# Mutating a minibinder against a bacterial putative acetyltransferase

A tryptophan sits among phenylalanines, valines and leucine in a largely helical site on the target, a putative acetyltransferase from bacteria. Its partner here is an 86-residue minibinder. None of these binders has been made or tested; all structures and outcomes are computed.

Target sequence: MLEARQSMERIRHGMPVIIVPGHPEDYPALAALWEASVRASHHFVAEADIHFFKPLVRDVYLGAVTLTCAFDGVGDGRALGFSGVAEGKIEMLFVAPEAFGRGIGTKLLRHAVETLGAREVDVNEQNARTVAFYLRRGFVVVGRSELDGTGRPYPLLHMRLA

Starting binder: MDDEFDSPEEREEMRRMFIRQLRILREALKSVDVDPAFRREVDELLEQLEGGRITRRLERRVERLMRLVMRSMMGRRLGGRAGDDD

The predicted pose of the binder on its target:
Amino acid sequence: MLEARQSMERIRHGMPVIIVPGHPEDYPALAALWEASVRASHHFVAEADIHFFKPLVRDVYLGAVTLTCAFDGVGDGRALGFSGVAEGKIEMLFVAPEAFGRGIGTKLLRHAVETLGAREVDVNEQNARTVAFYLRRGFVVVGRSELDGTGRPYPLLHMRLA
Amino acid sequence: MDDEFDSPEEREEMRRMFIRQLRILREALKSVDVDPAFRREVDELLEQLEGGRITRRLERRVERLMRLVMRSMMGRRLGGRAGDDD
Repeated sequence: MLEARQSMERIRHGMPVIIVPGHPEDYPALAALWEASVRASHHFVAEADIHFFKPLVRDVYLGAVTLTCAFDGVGDGRALGFSGVAEGKIEMLFVAPEAFGRGIGTKLLRHAVETLGAREVDVNEQNARTVAFYLRRGFVVVGRSELDGTGRPYPLLHMRLA
Repeated sequence: MDDEFDSPEEREEMRRMFIRQLRILREALKSVDVDPAFRREVDELLEQLEGGRITRRLERRVERLMRLVMRSMMGRRLGGRAGDDD
């Protein structure tokens, strides 16, 4: 009974997740993933902001980071998530809404830390879920900025792996 | 490994790509309320790149500026979101 239940749970999760480098041909799909993730997790975000930033993510931001993608193990399927790392910092980490709850964010974070040497991330103080995600995975708060890079009062927590 | 050291053609392609990206960013900066220093720095780097200059130091500066400006424009509303694994 218990083993049959555990076997069904493994079947439901199915395919292994593979972690591979991202490439410029992935940018349009990753920008769409970013959009879907933001819509699912930031209910108050204005449509105009998403529309304004999506081409900038696609054409500028993704090209300025070391890009890593998570896929189901069958190959050329849609990406389940991605991360962007630069100079020891996690710049981006996004998971497709349909892949929530599968540990994709943790797998991407592990790769960022263990393979790419990332040790730092900045998180909006008001984003309690994301702060908790990093705290549970060994990051600690090492600083705080009252103003973001625009000079607006959106405090950032500077977090580093302990 | 530093295989990007290689050809003048690859360096020229990179220079043109950075110019295109910085022009996109400069246009976007007209539509947001950000520190005016960002616009000035974008203009400075564009001037150097358009003048034919490209060095590894300049490449790093361009990439860092692009990241900083993108983070600043996106703020905490749109950037840095971890997945909902928990």

Each variant mutates the reference, the best binder so far, which at first is the starting design.

## R71M and L78E

What do R71M and L78E do together in helix 3? Predicted affinity is far lower, and no reliable pose emerges. In the reference, R71 forms a salt bridge with the target's E91, and L78 rests against its W34, V45 and F53. Removing a charge pair and putting a carboxylate among hydrophobic residues could each be costly.

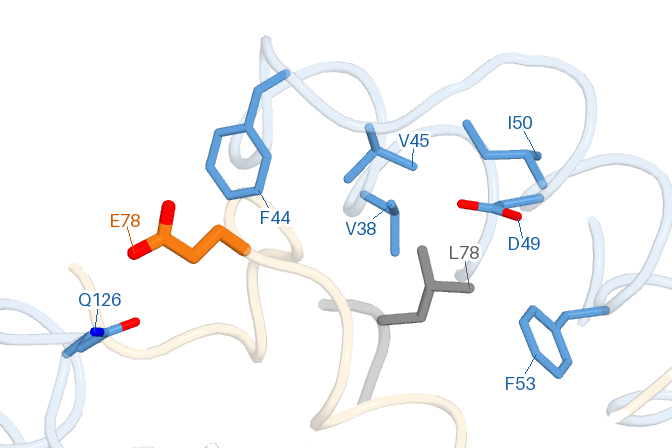
L78E, with the variant overlaid on the earlier pose near the target's V38, V45 and F53 (old side chain gray, new orange, target blue). Here and below, any dashes link polar atoms that lie close in one sampled model; the text goes by what most predictions agree on, which may be fewer bonds.

## R67W

How does R67W, in helix 3, fare? It ranks far lower. Arginine pairs with the target's E87 and E91, hydrogen-bonds to its A64 backbone and lies against Y61, A64, V65 and A86. In a shifted pose, tryptophan keeps only packing against V65, A86 and E91, suggesting that bulk cannot replace those polar bonds.

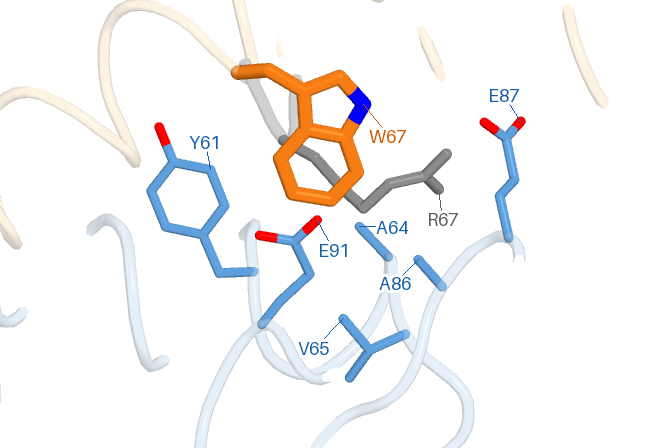
R67W with the target's Y61, A64, E87 and E91.

## D33S and M73W

What follows from D33S in a loop and M73W in helix 3? The variant is expected to be a much weaker binder, with no trustworthy pose. D33 only grazes the target's T150, whereas M73 lies against its F53. Tryptophan may crowd that spot, though the two mutations cannot be separated.

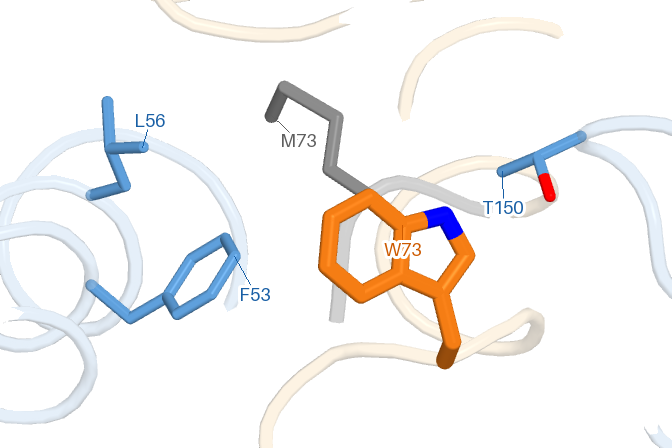
M73W, with the variant overlaid on the earlier pose near the target's F53 and L56.

## A28I and V32Y

Does pairing A28I in helix 1 with V32Y in the following loop matter? The pair is predicted to be very harmful. A28 touches the target's L56 and V32 its F52. The larger side chains may not fit, but without a dependable pose this remains a guess.

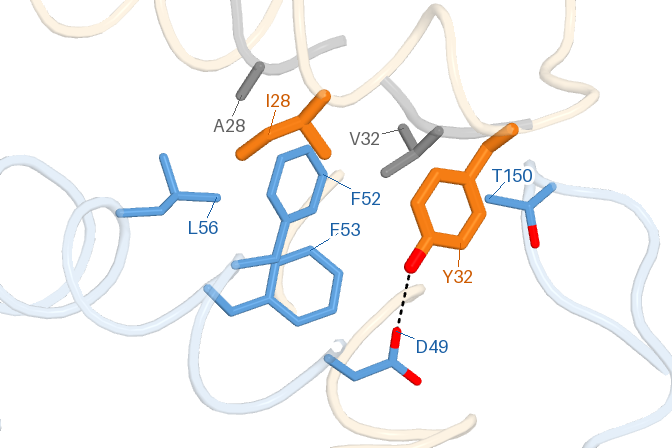
A28I and V32Y near the target's F52, F53 and L56.

## R71H

What about R71H alone? Predicted affinity falls sharply. Histidine still touches the target's E91, but a hydrogen bond replaces the salt bridge. Being shorter and mostly neutral, it is probably a poor partner for that carboxylate.

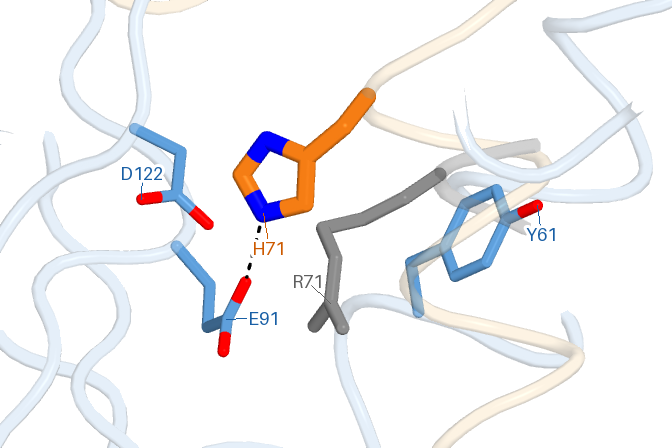
R71H with the target's Y61, E91 and D122.

## R76V

Where does R76V, in helix 3, rank? It ranks lower. Arginine lies along the target's Y154, while valine, in a shifted pose, merely brushes its L93, F94, N124 and T130. The binder also loses R64's salt bridge to the target's E87, so the cost may extend beyond the mutated site.

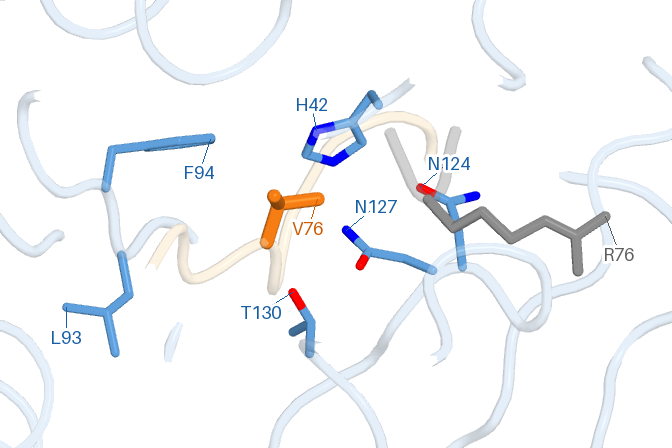
R76V, with the old binder overlaid on the new pose near the target's L93, F94 and T130.

## R64S and R71K

How do R64S and R71K act together in helix 3? A much weaker binder is expected. Serine gives up the salt bridge to the target's E87. Lysine pairs with the target's D122 instead of E91 and stays near its positively charged K89. Both original charge pairs disappear, so either loss may contribute.

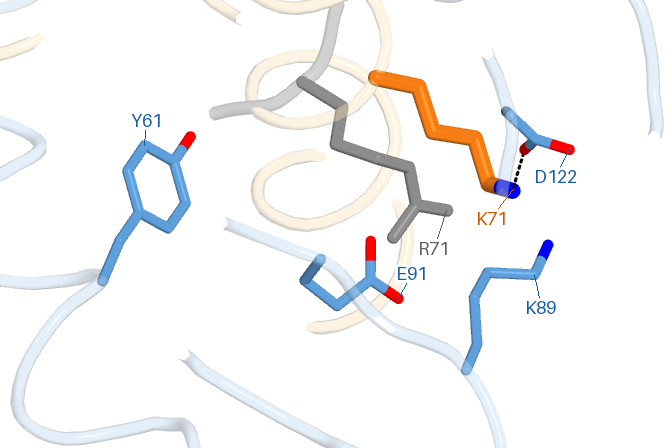
R71K with the target's K89, E91 and D122.

## R64K

And R64K by itself? It is predicted to be very harmful. Lysine keeps the charge but finds no lasting contact, and the binder's R67 loses its hydrogen bond to the target's A64. Arginine's reach and broad guanidinium group seem to matter for engaging the target's E87.

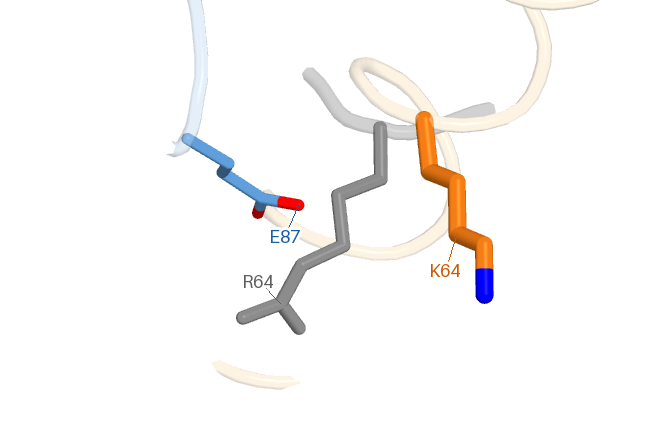
R64K beside the target's E87.

## M70I and M74Q

What comes of M70I and M74Q in helix 3? The variant ranks far below the reference. M70 covers the target's L56, V60 and Y61, whereas isoleucine meets Y61 and E91. M74 nestles among the target's W34, F53, V57 and Y61, which glutamine abandons for a hydrogen bond to the E91 backbone. Lost hydrophobic packing is a likely cause, with each mutation's share unknown.

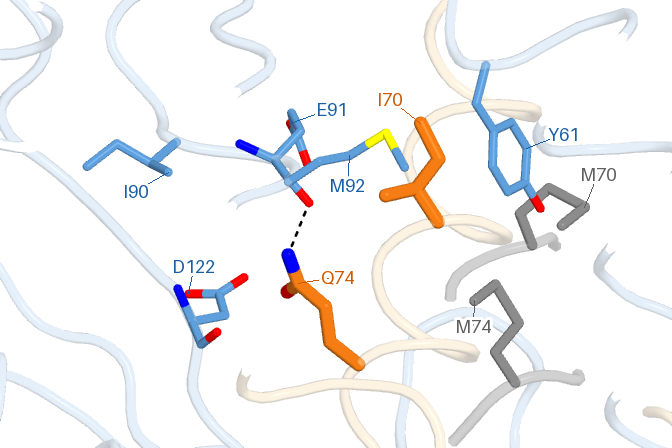
M70I and M74Q, with the old binder overlaid on the new pose near the target's Y61, E91 and M92.

## E63K

What does E63K do in helix 3? It is expected to give a stronger binder and becomes the reference. Glutamate scarcely reaches the target's A64, while lysine packs against it. The pose shifts, and the binder's R81 is no longer close to the like-charged R129 of the target. Reversing the charge may also suit this acidic neighborhood, although K63 forms no salt bridge.

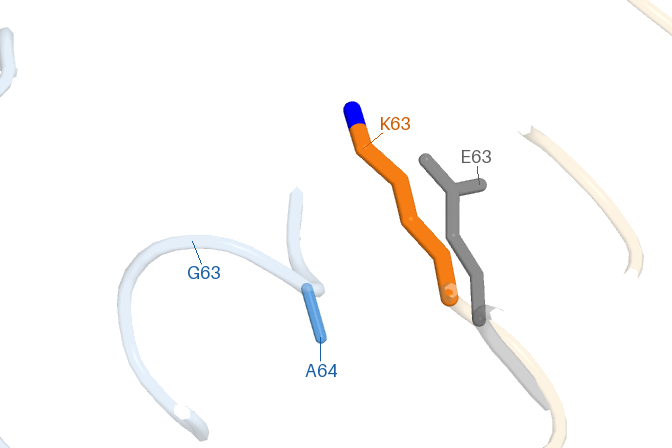
E63K with the target's G63 and A64.

## A28M and D85M

With K63 in place, how do A28M in helix 1 and D85M in the tail fare? Predicted affinity is much lower. M28 adds the target's F52 to its L56 contact, and M85 packs against the target's L93, T130, F133 and Y134, where aspartate makes only glancing contacts. However, the binder's I24 and S31 lose their contacts with V60 and F52. A larger residue 28 may displace helix 1, but it never changes alone.

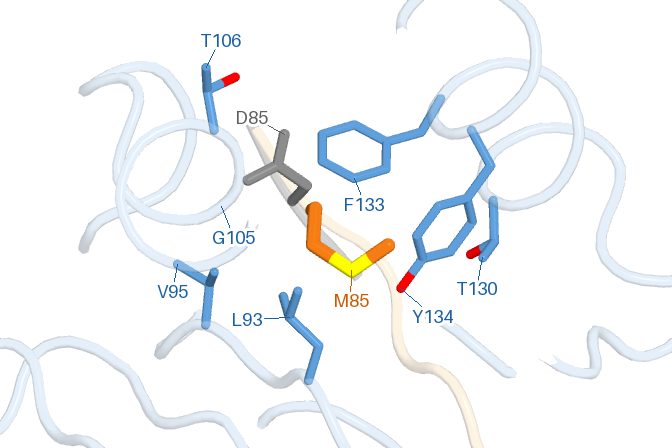
D85M with the target's L93, T130, F133 and Y134.

## M66I

Does M66I, in helix 3, change the ranking? It ranks about the same, so the reference stays. Isoleucine meets the target's V60 and A64 just as methionine does, suggesting that either hydrophobic shape serves.

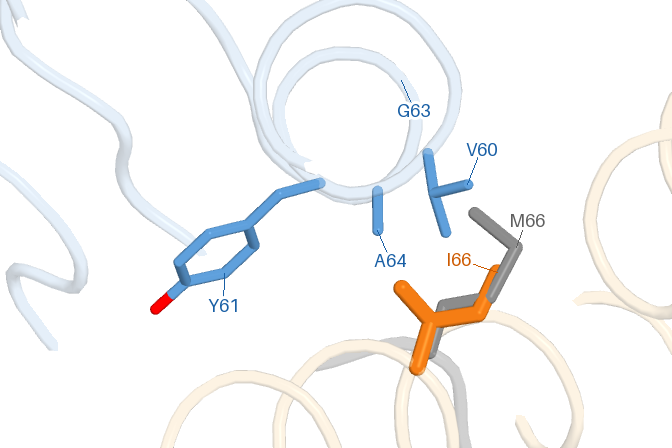
M66I with the target's V60 and A64.

## G83N

What is the effect of G83N in the tail? It is predicted to be harmless, but brings no gain and is not kept. Both residues only skim the target's L93, F94 and T130, with asparagine also grazing S41 and H42.

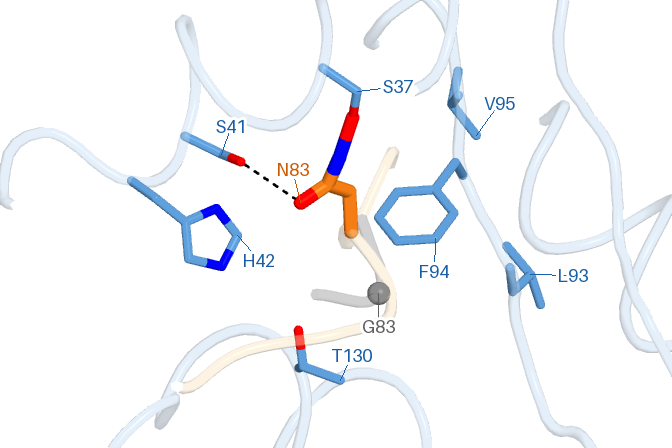
G83N near the target's H42, L93, F94 and T130.

## D86E

How does D86E fare at the tail's tip? Predicted affinity is essentially unchanged, and the reference stands. Glutamate keeps the salt bridge to the target's R137 and the hydrogen bond to T106. It trades contacts with G103 and the I104 and G105 backbone for packing on F133, apparently an even exchange.

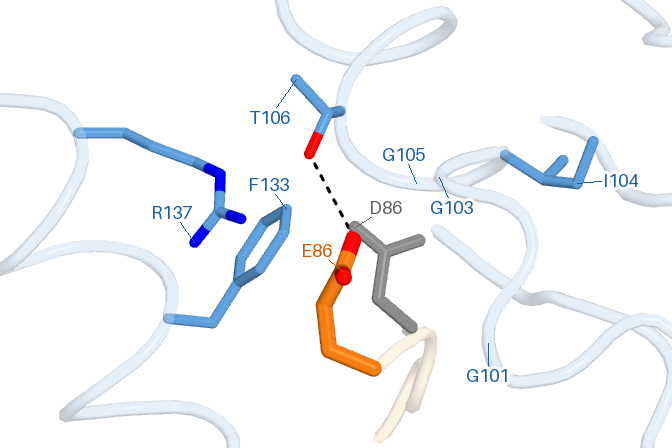
D86E with the target's T106, F133 and R137.

## R39A and L78M

What happens with R39A in helix 2 and L78M in helix 3? The pair is predicted to be helpful and is carried forward. Neither residue at position 39 makes a steady target contact. In the reference, L78 touches the target's V45 and F53, while methionine also reaches W34 and V38 as the pose shifts. Its flexible chain plausibly fills this pocket better, though R39A may contribute indirectly.

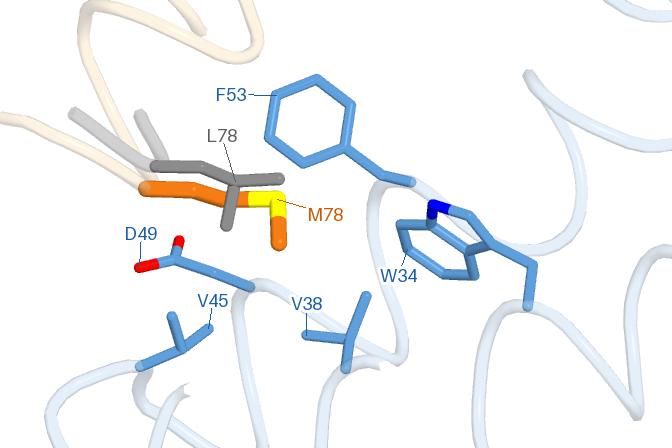
L78M with the target's W34, V38, V45 and F53.

## The resulting binder

The best design carries R39A, E63K and L78M. It ranks far above the start, and its interface is predicted with confidence.

Final sequence: MDDEFDSPEEREEMRRMFIRQLRILREALKSVDVDPAFAREVDELLEQLEGGRITRRLERRVKRLMRLVMRSMMGRRMGGRAGDDD

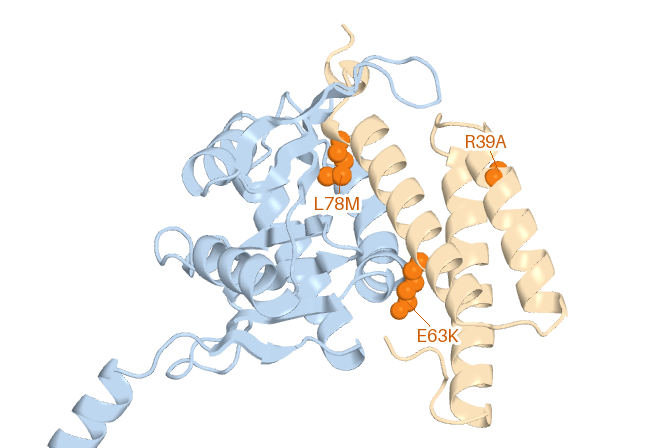
The whole final complex, with the target pale blue, the binder pale orange and the mutated side chains as orange spheres.

## What this target wants

The predictions favor a binder whose helix 3 carries most of the interface. Arginines at binder positions 64, 67 and 71 pair with the target's E87 and E91, R77 pairs with its D49, and lysine is preferred to glutamate at 63. Methionines at 70, 73, 74 and 78 cover the hydrophobic patch around the target's W34, F53 and Y61, while position 66 accepts methionine or isoleucine. From helix 1 and its loop, I24, A28, S31 and V32 lie against the target's V60, L56 and F52. Tail positions 83 and 86 tolerate the modest changes tried.

The predictions argue against replacing the arginines at 64, 67, 71 or 76, even with lysine in the case of 64. With less certainty, because these mutations come in pairs, they also disfavor polar residues at 74 and 78 and extra bulk at 28, 32 and 73.